Scientist: The target is bacterial peptide deformylase: MGKPFLLTIVTDGHPSLRKVAKKVVETEIRQPAFQQLIDDMFHTMYEAPGIGLAAPQVDVSKRLIVVDLQDEESEPYVFINPKITDGEGEVVSLEGCLSVPGMVGDVQRFAKVTMSGLDRHGRRRRVNATGLLARCFQHELDHLNGVLYTDKATNVRPAESEAEQAAADEGGVAYDRRVDAQSAVR

The starting minibinder is: MIFIFFIFYELYGNLNPEEKKAFKKLYSLYKQGKYKEALEVLEGIDNEDAKPDKQRLENMFKRKLK

The predicted pose of the binder on its target:
């Protein structure tokens, strides 16, 4: 098979999202079917679009994640049997998930993490991550443990209503942005 | 796992009021599937705090145009 397939992303309510994913046996990594799954997951992530995807989200109960932040300084990552071996600091940021469509929420994460696991060739890899990468790694690892971001979030709310409110502020009368800021305090 | 609304929201949060006006046009063009026009609006936002999210959206839009 050479070319990737678009996989179906399952959404909240699907049992795959609540299971603890199974460890991948290292001899399985060399199999063409497993390499194809990795390519299919990247393709699915890019088409969605997203910056991270975990195998349970495509109904595969395996400890496999893919991440690509897609800015010019970033590289794509594959982690098989990942774990976070160190975590430091705190940040609260907005998160959303393709498996919880239309929603966002505020999630506290470690600001810095060290992720370890196997790469797509079965070689050990260790990455010290900060910023969005650290958040994405923690988010995707949670999927492998049956945890959705909504389990940890506060203020879970429709993403589209946030975007529509932002757009309406610009589309209304452009003057008096101070009133809008005071109204947000509510 | 993060989807494009998250990226739009992160971009918006880093914009000043003038740039937020351009965001409305950007988001509307994206919703219409006008990725080339959306890319042009996005490329006009010159904001260092928004640069990683801008680059991310640019790459996603360019992928749609392939």
């Amino acid at each position: 098979m050479g070319k990737p397939f678009l996989l179906t992303i399952v959404t909240d309510g699907h049992p795959s999202l609540r299971k603890v994913a199974k460890k991948v046996v290292e001899t399985e990594i060399r199999q063409p079917a497993f390499q194809q799954l990795i390519d299919d997951m990247f393709h699915t992530m890019y088409e969605a679009p997203g910056i991270g995807l975990a195998a349970p989200q495509v109904d595969v109960s395996k400890r496999l994640i893919v991440v690509d932040l897609q800015d010019e300084e970033s590289e794509p990552y594959v982690f098989i049997n990942p774990k976070i071996t160190d975590g430091e600091g705190e940040v609260v940021s907005l998160e959303g998930c393709l498996s919880v469509p239309g929603m966002v929420g505020d999630v506290q994460r470690f600001a810095k993490v060290t992720m370890s696991g196997l790469d797509r060739h079965g070689r050990r890899r260790r990455v010290n991550a900060t910023g969005l990468l650290a958040r994405c790694f923690q988010h995707e690892l949670d999927h492998l443990n049956g945890v959705l971001y909504t389990d940890k979030a506060t203020n879970v709310r429709p993403a589209e209503s946030e975007a529509e409110q932002a757009a309406a502020d610009e589309g209304g009368v452009a003057y008096d942005r101070r009133v809008d800021a005071q109204s947000a305090v509510r | 796992m993060i989807f494009i609304f998250f990226i739009f929201y992160e971009l918006y949060g880093n914009l000043n009021p003038e740039e937020k006006k351009a965001f409305k046009k950007l988001y509307s063009l994206y919703k219409q599937g006008k990725y080339k026009e959306a890319l042009e609006v996005l490329e006009g936002i010159d904001n260092e705090d928004a640069k990683p999210d801008k680059q991310r959206l640019e790459n996603m839009f360019k992928r749609k145009l392939k």

Colleague: All the structures and binding changes here are computed, and none is confirmed by measurement.

Scientist: What about the binder swaps P52R, N59Q and M60H? In helix 4, P52 grazes target D71, N59 hydrogen-bonds to target Q70's backbone, and M60 rests on target P49.

Colleague: Predicted binding is about level, so the starting design remains the running best. R52 forms salt bridges with target D71 and E73, Q59 loses the hydrogen bond, and H60 still meets P49. Gains and losses may cancel.

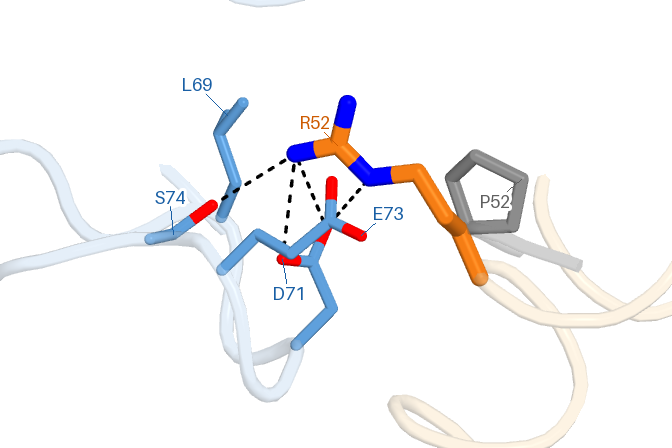
P52R beside target D71, E73 and S74, with the old side chain gray, the new one orange and target residues blue. Here and below, any dashes link polar atoms that lie close in one sampled model; the text goes by what most predictions agree on, which may be fewer bonds.

Scientist: And K20R, Y27W and R63V? The old residues lean on target E170, A163 and Y46, respectively.

Colleague: The prediction hardly moves, and the swaps are dropped. R20 leaves E170, while W27 adds target A167 and V63 adds target E47, with no net benefit.

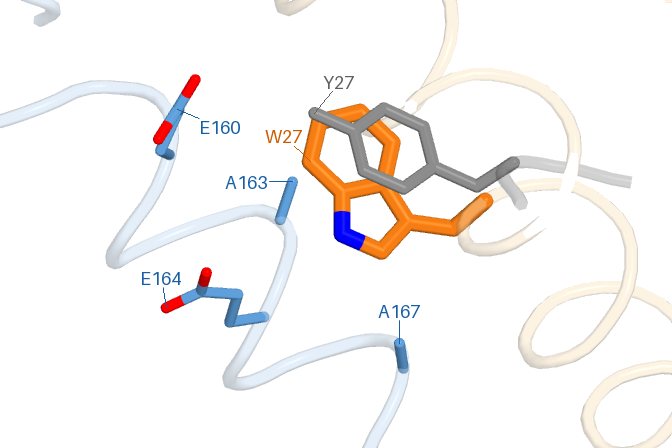
Y27W near target A163 and A167.

Scientist: How about Y9F, R63M and K64R? Binder Y9 lies against target L94, R63 against Y46, and K64 hydrogen-bonds to E47's backbone.

Colleague: This mutant is a poorer predicted binder. It has no reliable placement on the target, so contacts cannot explain why.

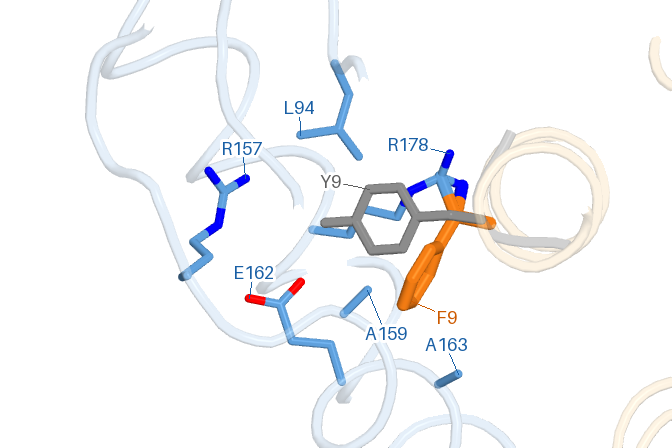
Y9F near target L94 and E162.

Scientist: Suppose we make M1N, I2K and Y27G. M1 touches target H139 and bonds through its backbone to E140, I2 brushes the target's P49 to I51 and G96, and Y27 covers A163.

Colleague: It comes out behind in the prediction, again without a dependable pose. Glycine can destabilize a helix and lysine may suit that largely nonpolar patch badly, but both explanations are guesses.

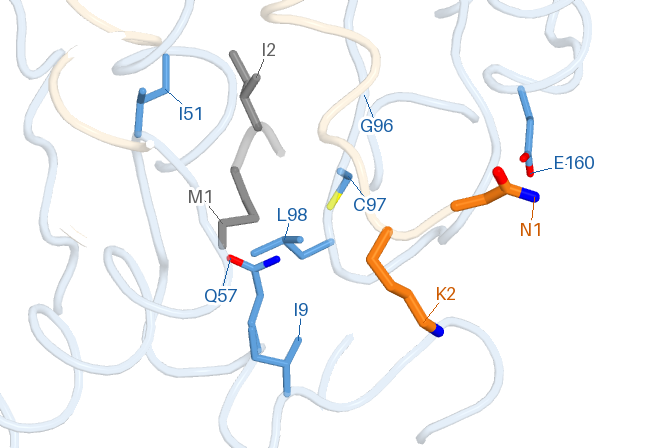
M1N and I2K with target I51, Q57 and G96.

Scientist: What happens with M1S, N14K and P52L? M1 sits by target H139 and E140, N14 has no lasting contact, and P52 just reaches D71.

Colleague: These swaps are predicted to boost binding greatly, giving a new running best. S1 meets target L98, L52 lies across target D71 and E73, and K14 stays free. Binder E10 and K51 gain salt bridges to target R135 and E72, while binder R56 trades target Q70 and a backbone bond for L132. A smaller first residue may fit better, and removing proline may steady helix 4, though no swap is isolated.

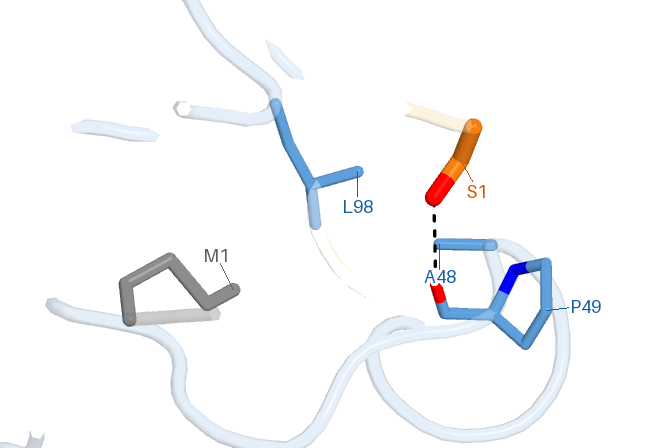
M1S near target A48, P49 and L98.

Scientist: From there, what of S1D, F3H and R63E? S1 touches target L98, F3 covers G96 to L98, and R63 meets Y46 and hydrogen-bonds to Q70.

Colleague: It falls far behind in the prediction. D1 makes new hydrogen bonds but sits near target E140, E63 approaches target E47, and H3 keeps only L98. Repulsion between acids probably outweighs the added bonds.

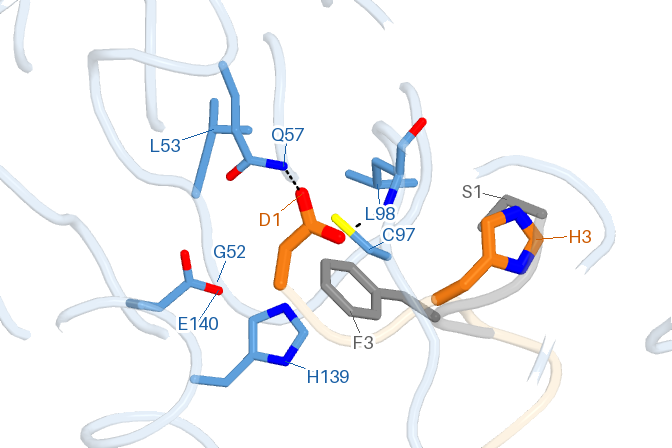
S1D and F3H with target Q57, L98, H139 and E140.

Scientist: And I4T, Y9M and Q55H? I4 pairs backbones with target P49, Y9 rests on L94, and Q55 hydrogen-bonds to E72's side chain and backbone.

Colleague: That is predicted to diminish binding. M9 adds target A166, but T4 loses the backbone pairing and H55 the side-chain bond. Those lost bonds may be the cost.

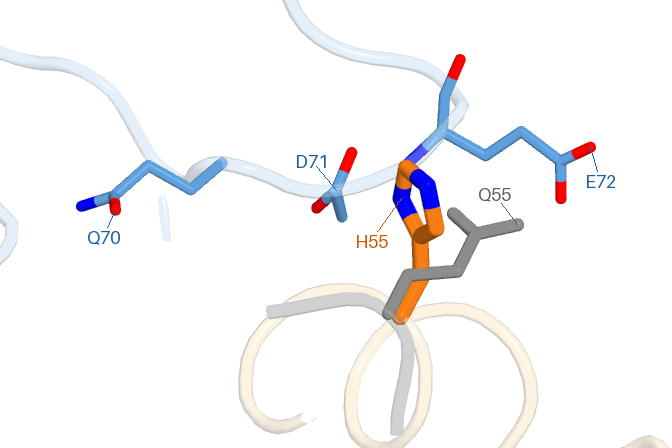
Q55H beside target Q70, D71 and E72.

Scientist: Consider F3Y, Y12W and M60D. F3 spans target G96 to L98, Y12 touches A166 and bonds to its backbone, and M60 contacts P49 and Q70.

Colleague: The mutant is a much poorer predicted binder. Y3 keeps only L98, W12 gains target Y175 but loses the bond, and D60 keeps only P49. Binder K64 also releases target E47. Aspartate is plausibly a bad match for proline's nonpolar ring.

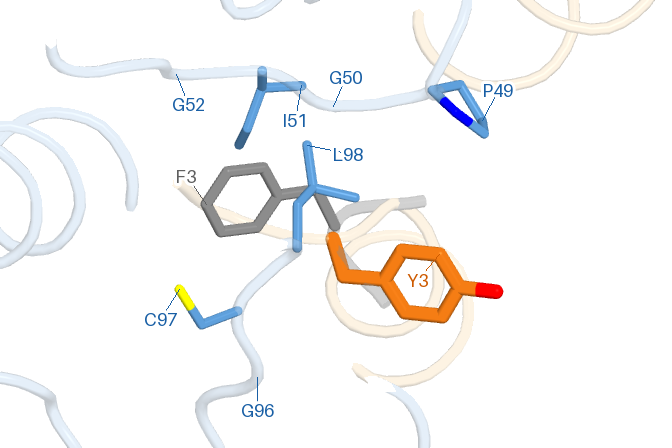
F3Y near target G96, C97 and L98.

Scientist: What do S1I, L52D and M60F do? S1 adjoins target L98, L52 covers D71 and E73, and M60 meets P49 and Q70.

Colleague: They are predicted to diminish binding sharply, leaving no trustworthy pose. Aspartate facing two target acids could be repelled, and the bulkier residues may not fit.

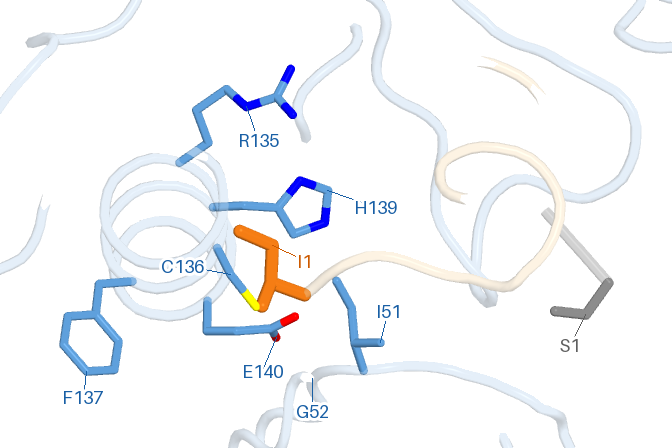
S1I with target G52, H139 and E140.

Scientist: How about P17Y, K24F and R56F? P17 has no stable contact, K24 touches target A167, and R56 lies on L69 and L132 while forming a salt bridge with D71.

Colleague: This comes out well behind in the prediction, and its placement is uncertain. Phenylalanine cannot form that salt bridge, which is one possible cause.

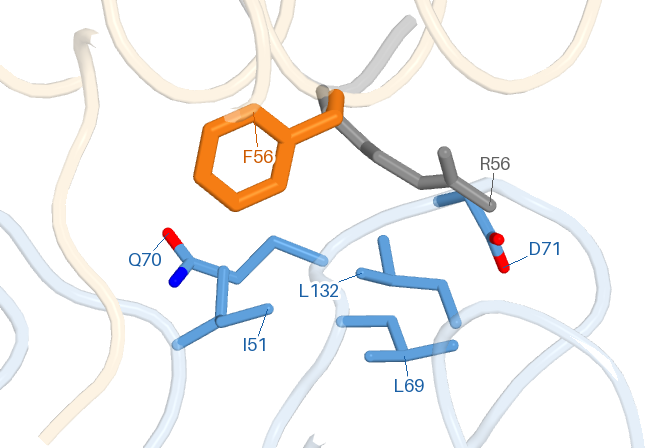
R56F near target L69, D71 and L132.

Scientist: And S1T, I2R and M60Y? S1 touches target L98, I2 skims G96, and M60 contacts P49 and Q70.

Colleague: It is a far poorer predicted binder. The pose shifts, neither T1 nor R2 holds a contact, and Y60 keeps only P49. Binder I4 loses its backbone pairing too, suggesting that the binder's tip is dislodged.

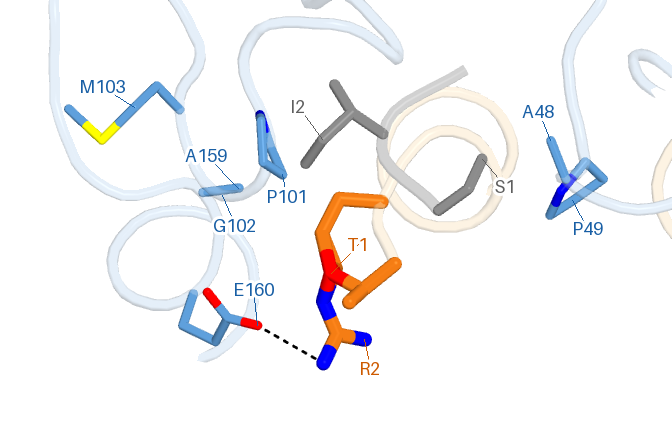
S1T and I2R near target A48, P49 and P101.

Scientist: What about F5L, Y9R and R56K? F5 nestles among target L94, V104, A159, E162 and A163, Y9 meets L94, and R56 contacts L69, D71 and L132.

Colleague: The prediction puts it far behind. L5 retains only A159, and K56 keeps the D71 salt bridge but loses L132. R9 pairs with target E162 yet nears the positive target R157. Reduced nonpolar packing and that repulsion may both matter.

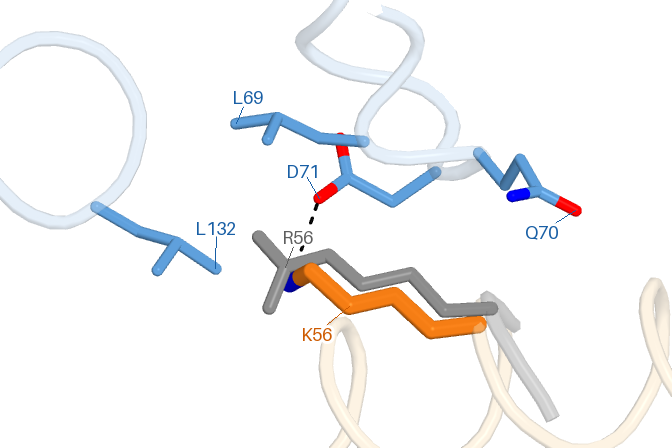
R56K beside target L69, D71 and L132.

Scientist: Suppose we make F3G, F6A and K24R. F3 covers target G96 to L98, F6 lies on L94, and K24 touches A167.

Colleague: This mutant comes out ahead in the prediction and becomes the running best. G3 and A6 only graze the target, while R24 adds a salt bridge to target E170. That bridge may help, and shedding two rings may let the binder's tip settle deeper, but their shares are unknown.

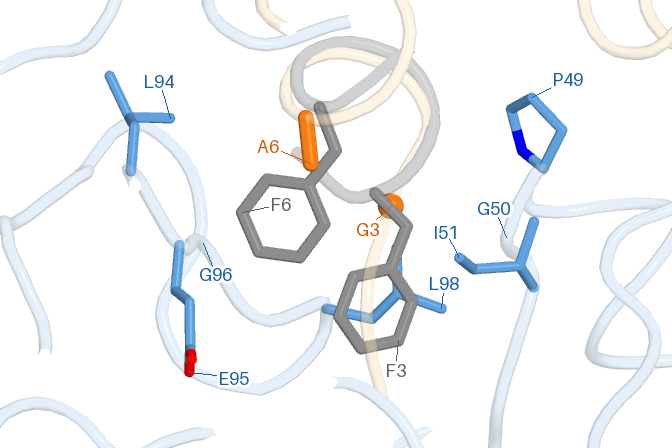
F3G and F6A with target L94, G96 and L98.

Scientist: On that design, what of I2V, I7L and N59D? I2 now pairs backbones with target I51 and touches C136, H139 and E140. I7 rests on I51, and N59 bonds to Q70's backbone.

Colleague: They are predicted to diminish binding greatly. V2 and L7 preserve their contacts, but D59 loses the bond, as aspartate cannot donate one. Q59 also lost it in a mutant that held level, so the contacts explain this drop poorly.

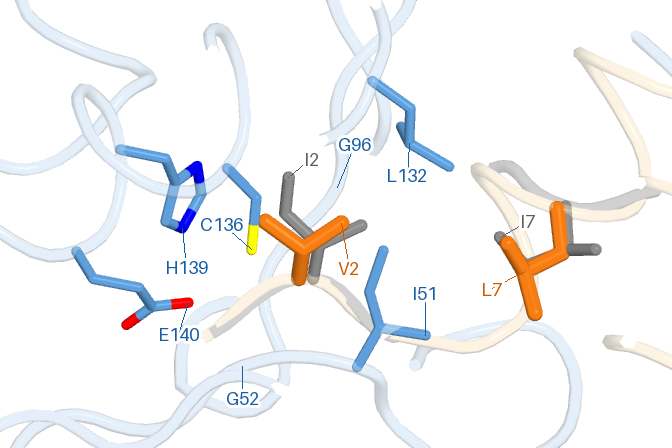
I2V and I7L with target I51, C136 and H139.

Scientist: And K20R, K21N and L52M? K20 touches target E170, K21 is free, and L52 covers D71 and E73.

Colleague: That gives a poorer predicted binder. R20 and M52 keep the same partners, and N21 brushes E170, so no clear cause emerges.

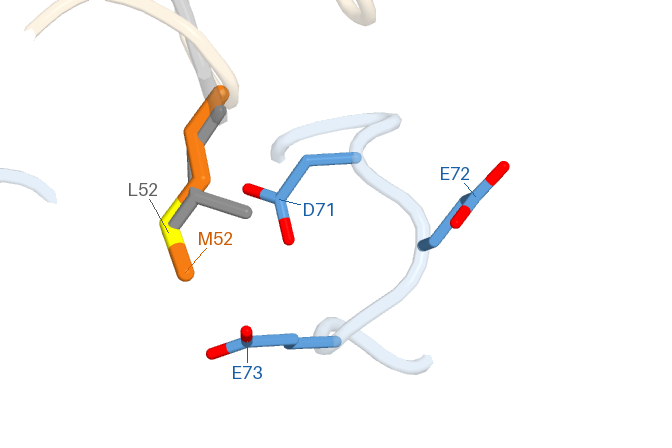
L52M beside target D71, E72 and E73.

Scientist: How about I4T, I7W and Q55H? I4 pairs with target P49's backbone, I7 meets I51, and Q55 bonds to E72's side chain and backbone.

Colleague: It lands far behind in the prediction. T4 and H55 lose the same bonds as before, though T4 makes another to P49. W7 spreads onto target G50, binder I2 loses its pairing with I51, and binder K51 its salt bridge. The large ring may pry the tip out of position.

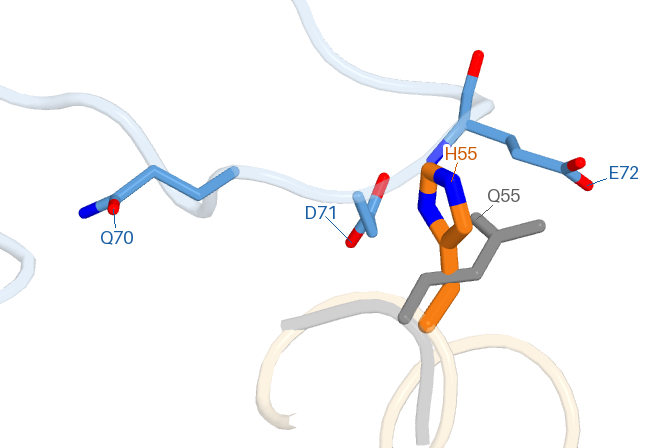
Q55H with target Q70, D71 and E72.

Scientist: What about S1V, K31E and R63H? S1's backbone bonds to target Q57, H139, E140 and H143, and its hydroxyl to Q57 and L98's backbone. K31 skims V185, and R63 rests on Y46.

Colleague: This is a much poorer predicted binder. V1 keeps the backbone bonds but lacks the hydroxyl, and binder I2 loses its bond to E140. E31 makes no contact, while H63 gains a bond to target E47. The missing hydroxyl is a plausible cause.

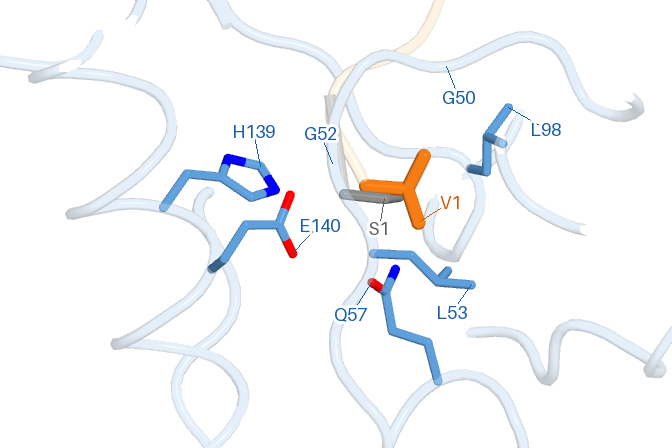
S1V with target Q57, L98, H139 and E140.

Scientist: Which design is best overall?

Colleague: The one carrying M1S, F3G, F6A, N14K, K24R and P52L, a far better predicted binder than the start, with a confidently modelled interface: SIGIFAIFYELYGKLNPEEKKAFRKLYSLYKQGKYKEALEVLEGIDNEDAKLDKQRLENMFKRKLK

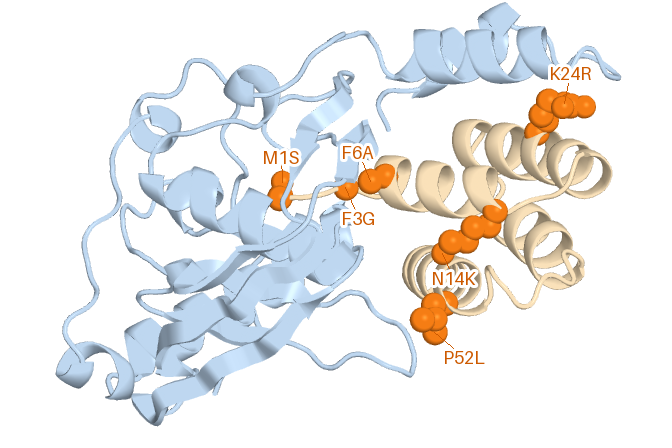
The final complex, with the target pale blue, the binder pale orange and the changed side chains as orange spheres.

Scientist: So what does this target want from a binder?

Colleague: The predictions favor a slim tip, with small, polar S1 bonding around target Q57 and E140, I2 and I4 pairing backbones with target I51 and P49, and little bulk at binder positions 3 and 6. They favor aromatic F5 and Y9 on target L94, and I7 on target I51. Complementary charges appear useful, with binder E10, R24, K51 and R56 facing target R135, E170, E72 and D71. Helix 4 also offers nonpolar L52 and M60, and hydrogen-bonding Q55 and N59.

Mutants fare worse in the predictions with acids near the target's acids, replacements for S1, or large aromatic rings at binder positions 7, 56 or 60. Since the swaps all come in groups, each single preference remains an inference.